# Mutating a minibinder against a peptidase S11 family protein

The target is the peptidase S11 D-Ala-D-Ala carboxypeptidase A C-terminal domain-containing protein from a Clostridiales bacterium.

Target sequence: MKTGYTDKAGICLVSTMPVKGNGIDYRLIGIILGAQTHEDRINKTIELLEYGKNNFIKLKLTDVSEAVDKVYISNSKSGKVNVYPASEFNKIIKTQDFVTTKITYNETVKAPLSKGEKIGTISILVNGEEIGQVDATVNENIEKANILVRIVRAFINLF

Starting binder: EEEEEELIEEVEEELEKLEELEEDGNQAVVLLVLEDEENEELAKKVVEYVKKNTKKVAKVKVIRA

Predicted starting complex, target first:
């Protein structure tokens, strides 16, 4: 923690401290201007930390391991496929902020697809305002269906 | 004036530590407590300095006592 003084503003403090244990770690930088006593400075520092913890949180808004949609992929073996964010998106937001996501798919999305191939865009909105985007993708290769060969082989095996 | 410059230098020093981090706009929140109105102009200078000199701060908030 770094502290400093200036006589012009009374007792001043510049300090930094980590915020941990709620969401992803981030830092508070506290600047106190004009504290009357050193005890008041300490009390204000505690109040700053509590204010920060109550009002801000750093969150993982997209997670590459969490599907955000499930869609039919044309010509695919599996039909329905989970859609994932291609990357993690982290942001410090206010604790009362409302987060939503919107997905816009490419005009044509059909098998085969490679793992990690972009199939669209995930827009991240805070209180209705877009704050960022990540690619929408699949987390495995999506193979083309070979329906005719499978049907023929199934008939052969019946006999 | 020189005391004001010392405060800005201390703020600058903390902001430079943030610049060593790779992630933009998401490393810190700056909270400034203004105890009396005699320091209003200094507070404005500090806020302006922070906003101009880093992209690593997600939010600057002034709290008036």
């Amino acid at each position: 923690m770094k502290t400093g003084y200036t006589d012009k503003a009374g007792i001043c403090l510049v300090s930094t401290m980590p915020v941990k244990g709620n969401g992803i770690d981030y830092r508070l930088i506290g600047i106190i201007l004009g504290a009357q006593t050193h005890e008041d400075r300490i009390n204000k520092t505690i109040e700053l930390l509590e204010y920060g913890k109550n009002n801000f949180i750093k969150l993982k808004l997209t997670d590459v391991s969490e599907a955000v949609d499930k869609v039919y992929i044309s010509n695919s073996k599996s039909g329905k496929v989970n859609v994932y964010p291609a990357s993690e998106f982290n942001k410090i937001i206010k604790t009362q902020d409302f987060v939503t996501t919107k997905i816009t798919y490419n005009e044509t999305v059909k098998a085969p697809l490679s793992k990690g191939e972009k199939i669209g865009t995930i827009s991240i909105l805070v209180n209705g305002e877009e704050i960022g985007q990540v690619d929408a993708t699949v987390n495995e290769n999506i193979e083309k269906a070979n329906i005719l060969v499978r049907i023929v082989r199934a008939f052969i095996n019946l006999f | 004036e020189e005391e004001e410059e010392e405060l800005i230098e201390e703020v600058e020093e903390e902001l430079e530590k943030l610049e060593e981090l790779e992630e933009d706009g998401n490393q810190a929140v700056v909270l400034l407590v203004l105890e009396d109105e005699e320091n209003e102009e200094l507070a404005k200078k500090v806020v302006e300095y922070v906003k101009k000199n880093t992209k690593k701060v997600a939010k600057v908030k002034v709290i008036r006592a």

All structures and binding outcomes described here come from computation rather than measurement.

## Round 1

The starting binder, the first parent, receives two loop mutations: Glu23 to Gln and Asp36 to Val. Glu23 forms a salt bridge with target Lys58, while Asp36 grazes target Gly34 and Gln36.

The variant ranks lower and is dropped. Neutral Gln23 loses the bridge and Val36 finds little to pack against, but either mutation could be responsible.

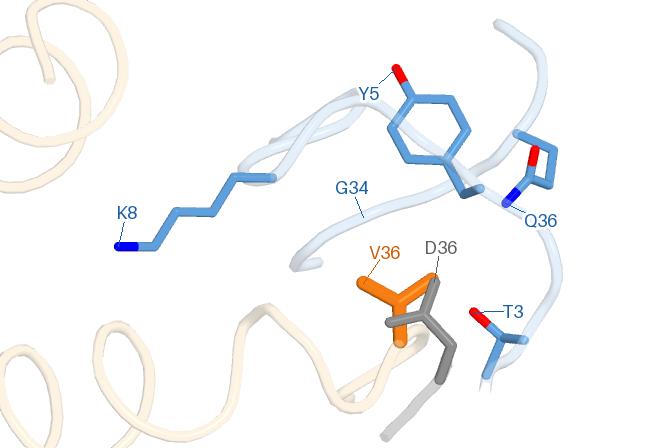
Asp36 to Val near target Gly34 and Gln36, with the old side chain gray, the new one orange and target residues blue. Each close-up shows one of several predicted models, with close polar atoms joined by dashes; the text follows the consensus of the predictions, so the two can differ.

## Round 2

The mutations are Val30 to Trp on the first strand, with Leu42 to Val and Val46 to Leu on the second helix. Val30 rests on target Ile29, Leu42 on target Leu33, and Val46 just reaches target Ile31.

This combination ranks far worse, so the parent stays. No reliable binding pose emerges. Resizing three hydrophobic side chains together may disrupt how strand and helix fit the target.

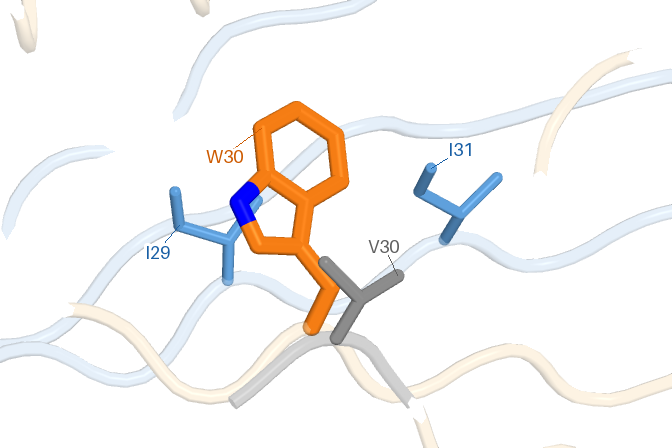
Val30 to Trp beside target Ile29 and Ile31.

## Round 3

Val29 to Thr is paired with Ile63 to Val. Val29 sits among target Tyr26, Leu28, Phe56 and Ile92, and makes backbone hydrogen bonds with target Arg27 and Ile29. Ile63, on the second strand, touches target Tyr51.

Predicted binding is much worse, and neither is kept. The binder shifts: Thr29 loses those bonds and contacts only target Ile29, while Val63 meets target Leu48 and Tyr51. A hydroxyl probably suits the hydrophobic cluster poorly.

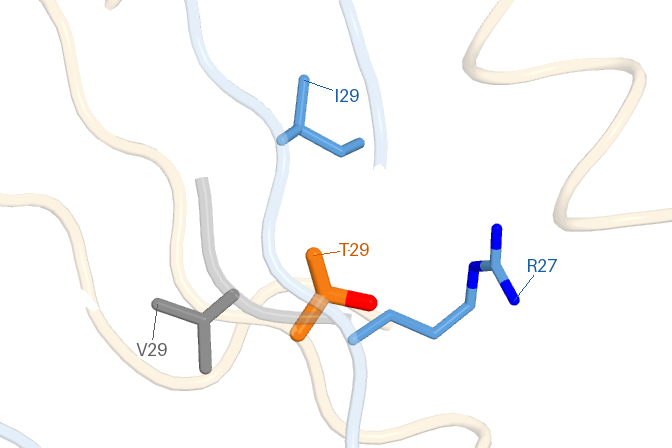
Val29 to Thr near target Arg27 and Ile29, with the parent overlaid on the new pose.

## Round 4

Val29 to Pro alters the same strand position, alongside Glu35 to Gln. Loop residue Glu35 bonds to the backbone of target Leu33 and forms a salt bridge with target Lys44, but also lies near target Asp40.

The pair ranks worse and is discarded. In a shifted pose, Pro29 touches target Arg27 and Ile29, Gln35 only brushes target Leu33, and both lose their backbone bonds. Proline lacks an amide hydrogen, which plausibly undermines strand pairing.

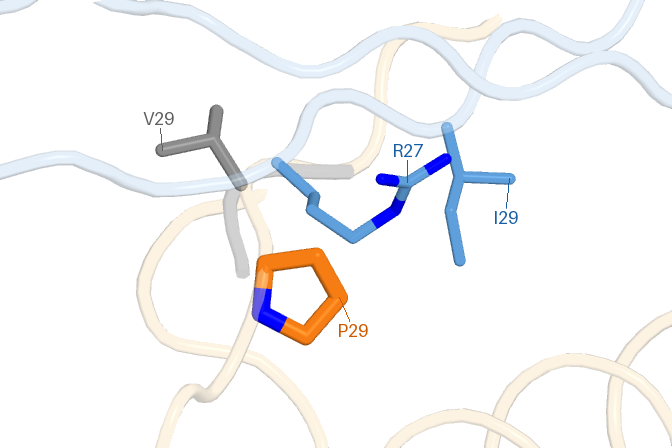
Val29 to Pro near target Arg27 and Ile29, with the parent overlaid on the new pose.

## Round 5

Val30 to Phe enlarges the side chain on target Ile29, and Asp36 to Asn neutralizes a residue at the interface's edge.

The ranking is essentially unchanged, and the parent remains. Phe30 extends to target Ile31 as well, while Asn36 stays peripheral. An aromatic ring seems to fit here without offering a clear advantage.

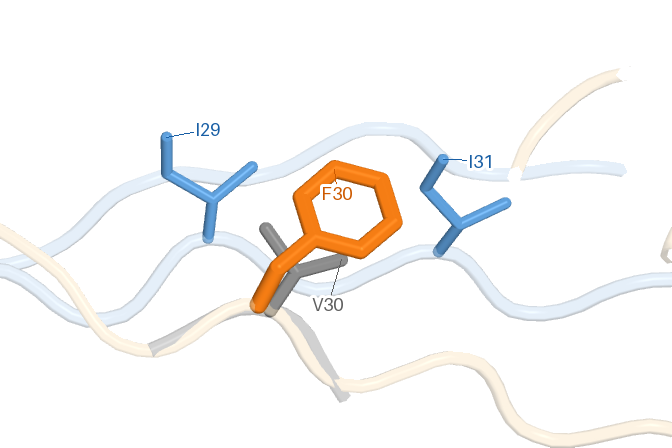
Val30 to Phe beside target Ile29 and Ile31.

## Round 6

Glu4 to Leu and Glu10 to Asp, on the first helix, accompany Val33 to Gln on the first strand. Glu4 forms a salt bridge with target Lys8, and Glu10 skims the target around Val14. Val33 pairs with the target backbone and lies against target Ile32 and Leu48.

The variant ranks about level with the parent, which is retained. Leu4 loses contact, Asp10 settles on target Val14, and Gln33 preserves valine's interactions. Position 33 apparently tolerates a longer, polar side chain.

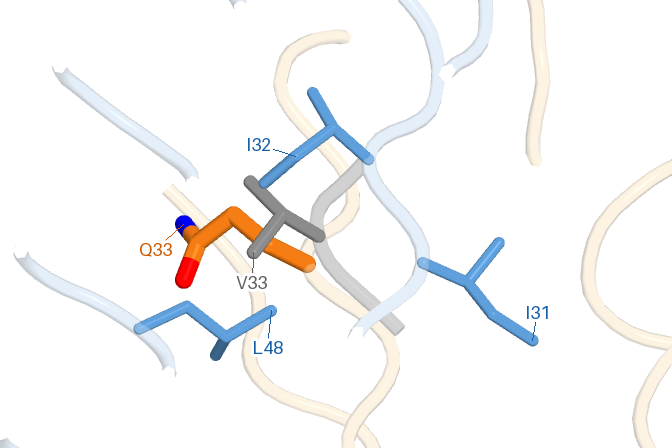
Val33 to Gln with target Ile31, Ile32 and Leu48.

## Round 7

This round combines Glu1 to Gln, Leu18 to Ile and Val46 to Ala. Leu18, on the first helix, leans on target Ile29. Glu1 and Val46 lightly touch target Lys8 and Ile31, respectively.

The result ranks far lower and is set aside. The binder cannot be placed with confidence, leaving no contacts to interpret. Branching near the helical backbone at position 18, or lost bulk at 46, might disturb its fold.

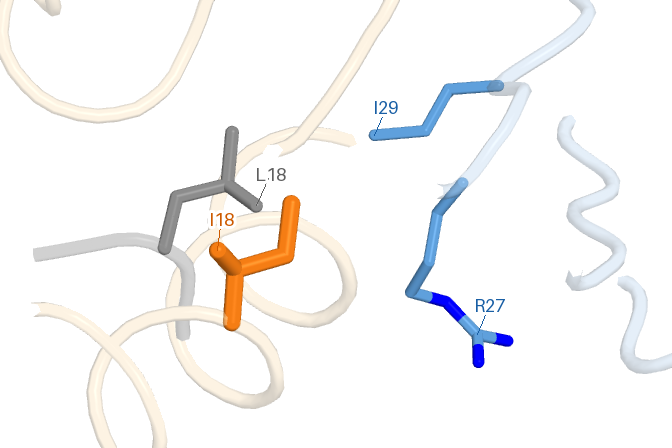
Leu18 to Ile near target Arg27 and Ile29.

## Round 8

Gln27 to His joins Val33 to Ile and Ala43 to Tyr. Loop residue Gln27 bonds to the backbone of target Arg27, Val33 contacts target Ile32 and Leu48, and helical Ala43 grazes target Leu33.

Together they are expected to hurt binding greatly, and none is kept. His27 and Ile33 preserve the old contacts. Tyr43 now presses on target Leu33 while binder Leu32 loses that contact, suggesting that the ring crowds existing packing.

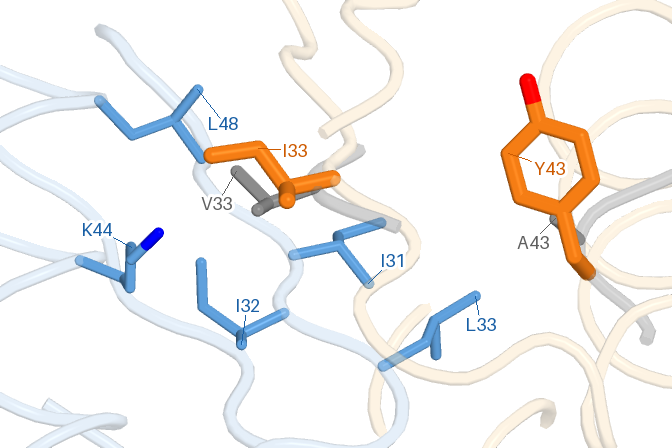
Val33 to Ile and Ala43 to Tyr around target Ile32, Leu33 and Leu48.

## Round 9

The mutations are Leu21 to Glu, Glu35 to Met and Lys61 to Val. Loop residue Leu21 has no lasting target contact, Glu35 lies by target Asp40 and Lys44, and Lys61, on the second strand, brushes target Tyr51.

This design ranks higher and becomes the parent. Met35 keeps the backbone bond to target Leu33 and nestles against target Ile32, Ala35 and Lys44. Val61 reaches target Phe56, while Glu21 stays unengaged. Added hydrophobic packing and less repulsion from target Asp40 may outweigh the salt bridges lost at binder positions 23 and 35.

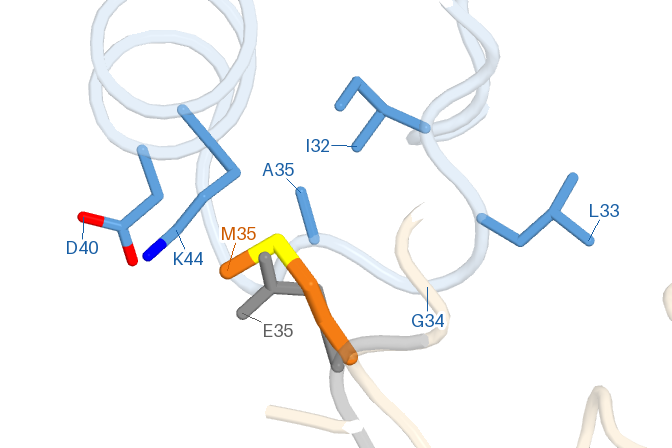
Glu35 to Met among target Ile32, Ala35, Asp40 and Lys44.

## Round 10

Leu18 to Tyr comes with Asn26 to Ile. In this parent, Leu18 touches target Arg27, and loop residue Asn26 hydrogen-bonds with target Lys58 and Asn90.

The variant is predicted to bind worse and is dropped. Tyr18 still meets target Arg27, but Ile26 trades its hydrogen bonds for packing on target Tyr26. Removing asparagine's amide may loosen the loop.

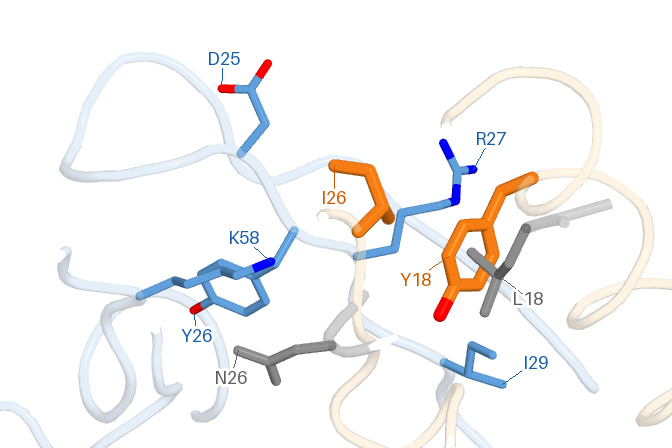
Asn26 to Ile and Leu18 to Tyr near target Tyr26, Arg27 and Lys58, with the parent overlaid on the new pose.

## Round 11

Leu15 to Val shortens a helical residue that just reaches target Ile29. Val33 to Lys replaces a strand residue lying against target Ile32, Lys44 and Leu48.

The pair ranks better and is carried forward. Val15 has no persistent contact, while Lys33 retains the backbone pairing and touches target Ile32 and Leu48, presumably through its hydrocarbon stem. Binder Asn39 and Ile63 regain contact with target Leu33 and Tyr51, respectively. The fit may improve indirectly, since the mutated residues' own contacts do not explain the gain.

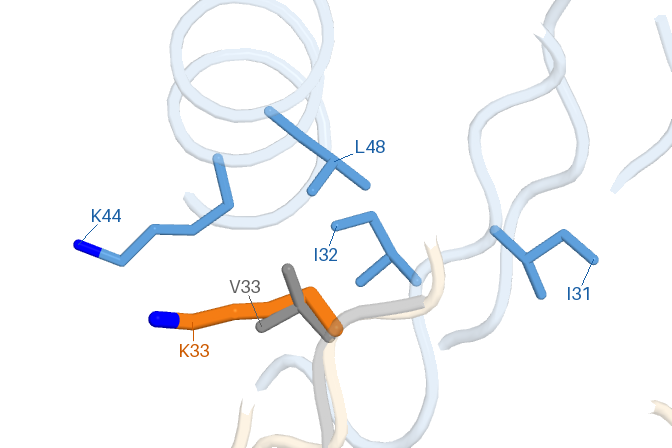
Val33 to Lys with target Ile32, Lys44 and Leu48.

## Round 12

Leu18 to Tyr is combined with Leu32 to Ile. Leu18 now only skims target Arg27 and Ile29, while strand residue Leu32 covers target Ile31 and Leu33.

The ranking is lower, so the parent stands. Tyr18 gains a hydrogen bond to target Arg27 and Ile32 keeps leucine's partners, leaving no obvious cause at either site.

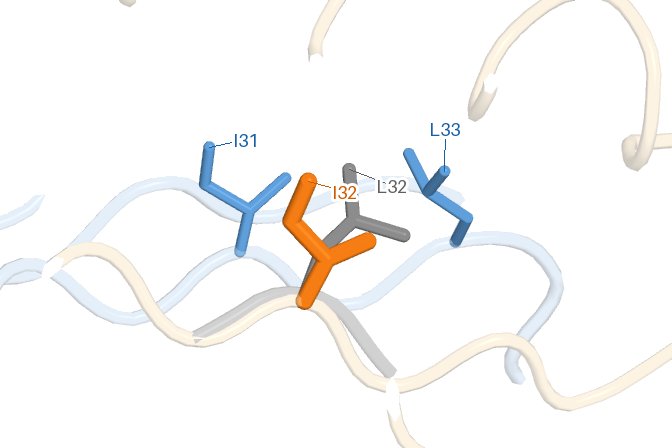
Leu32 to Ile beside target Ile31 and Leu33.

## Round 13

Here Glu14 to Lys and Lys55 to Pro accompany Leu18 to Tyr. Helical Glu14 lightly touches target Val14, Thr16 and Ile29, Leu18 skims target Arg27 and Ile29, and loop residue Lys55 has no stable target partner.

These mutations are expected to hurt and are not retained. Lys14 meets target Val14, Tyr18 meets target Arg27, and Pro55 stays unengaged. Binder Asn26 loses its hydrogen bonds, which may contribute to the decline.

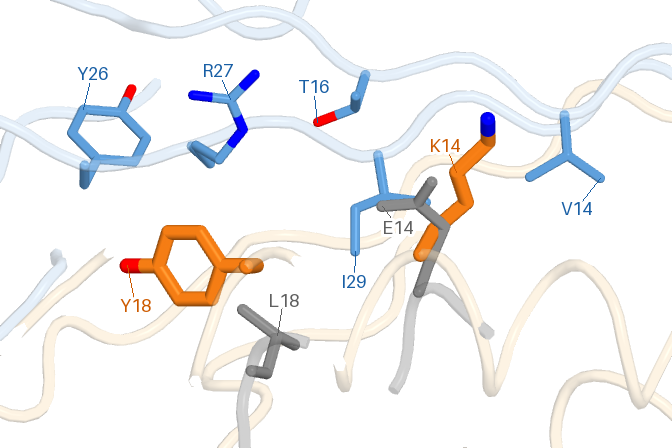
Glu14 to Lys and Leu18 to Tyr near target Val14, Arg27 and Ile29.

## Round 14

Leu18 to Tyr, beside target Arg27, is tried with Gln27 to Asp and Lys33 to Leu. Gln27 pairs with the backbone of target Arg27, and Lys33 with that of target Ile31 and Leu33.

The design ranks worse and is discarded. Tyr18 hydrogen-bonds to target Arg27, and the pose shifts. Asp27 takes over binder Asn26's contacts and adds a salt bridge to target Lys91, while binder Leu33 touches target Ile31 and Leu33 without backbone bonds. The strand appears to slip out of register.

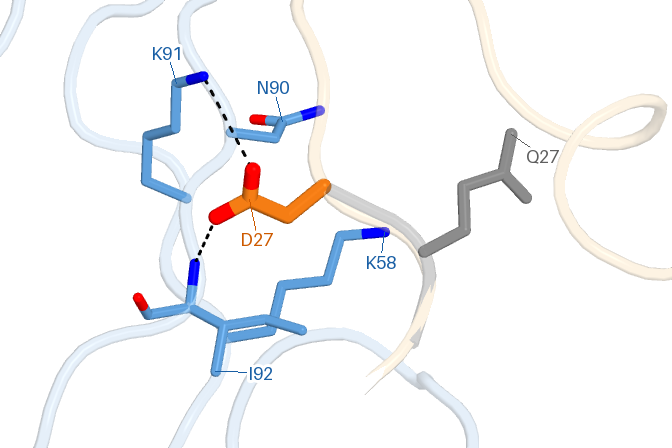
Gln27 to Asp with target Lys58, Asn90, Lys91 and Ile92.

## Round 15

The mutations are Gln27 to Met, Leu32 to Ala and Glu38 to Lys. Gln27 pairs with target Arg27, Leu32 covers target Ile31 and Leu33, and loop residue Glu38 grazes target Lys8.

Binding is predicted to be far worse, and the parent stays. Met27 keeps its backbone bond and Lys38 gains a hydrogen bond to the backbone of target Lys8, but Ala32 scarcely reaches target Ile31. Lost hydrophobic packing is the likeliest cost.

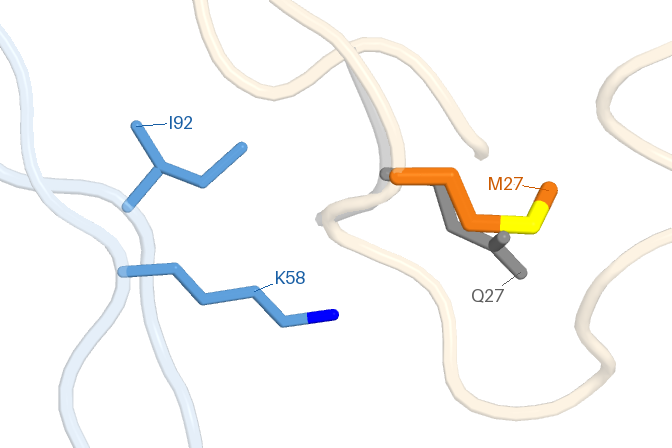
Gln27 to Met near target Lys58 and Ile92.

## Round 16

Leu18 to Tyr and Gln27 to Asp, both at residues adjoining target Arg27, return with Lys33 left in place.

This variant ranks far lower and is dropped. Tyr18 rests on target Arg27, and Asp27 keeps its backbone pairing while touching target Ile92. Binder Asn26 loses its hold on target Lys58 and Lys91, suggesting a disturbed loop. Comparison with round 14 implies that Lys33 to Leu softened the loss there.

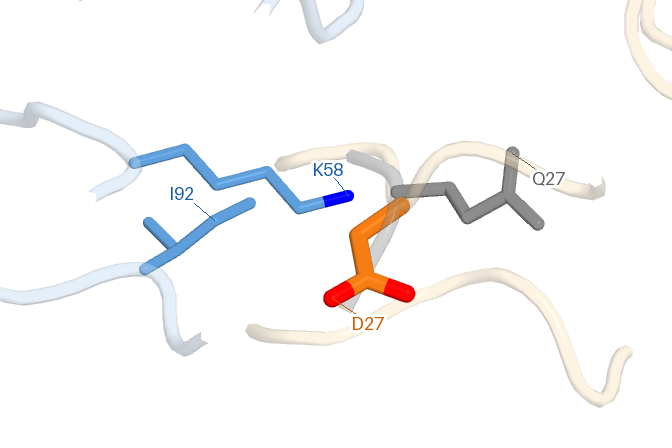
Gln27 to Asp near target Lys58 and Ile92.

## Round 17

Leu18 to Tyr, again beside target Arg27 and Ile29, is paired with Ile63 to Leu, which reshapes the side chain on target Tyr51.

The pair ranks worse and is not adopted. Tyr18 lies against target Arg27 and Leu63 still meets target Tyr51, so the contacts offer no clear explanation. Every variant carrying Tyr18 ranks below its parent, which casts suspicion on the ring, although it is never tested alone.

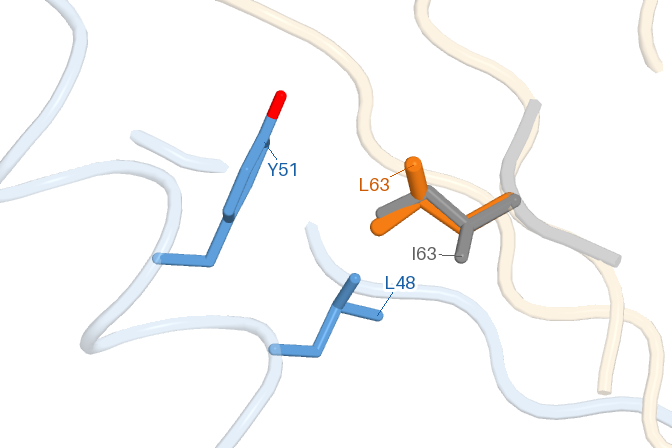
Ile63 to Leu beside target Leu48 and Tyr51.

## What the predictions favor

The best design comes from round 11 and ranks far higher than the start. It carries Leu15 to Val, Leu21 to Glu, Val33 to Lys, Glu35 to Met and Lys61 to Val, and its interface is predicted with confidence.

Final binder: EEEEEELIEEVEEEVEKLEEEEEDGNQAVVLLKLMDEENEELAKKVVEYVKKNTKKVAKVVVIRA

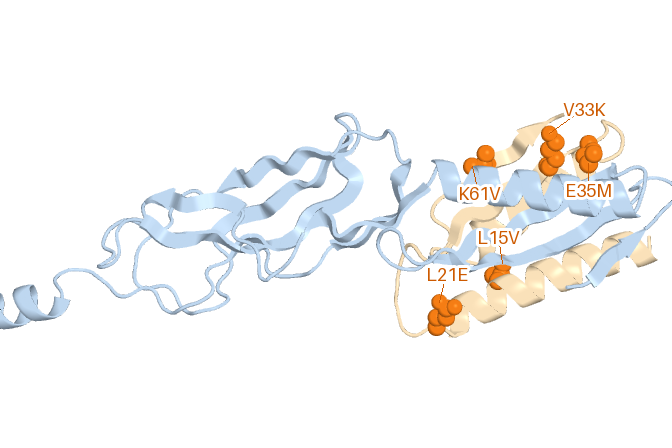
The final complex, with the target pale blue, the binder pale orange and side chains that differ from the start as orange spheres.

The predictions favor a binder whose residues 27 to 35 pair in register with the target backbone from Arg27 to Leu33. Hydrophobic side chains support this pairing: binder Val29 against target Leu28, Phe56 and Ile92, binder Leu31 against target Leu48 and Tyr51, and binder Leu32 against target Ile31 and Leu33. Position 30 appears to accept Val or Phe, and position 33 Val, Gln or Lys.

Around this strand, the favored binder keeps a hydrogen-bonding Asn26, places uncharged Met35 by target Lys44, and sets Val61 and Ile63 against the rings of target Phe56 and Tyr51. The gains arise from grouped mutations, so none can be credited individually.

The same caution applies to what the predictions disfavor: Thr or Pro at binder position 29, Ala at 32, Ile at 26, Asp at 27, and Tyr at 18 or 43. Preserving strand pairing and its hydrophobic packing appears to matter more than adding a peripheral hydrogen bond or salt bridge.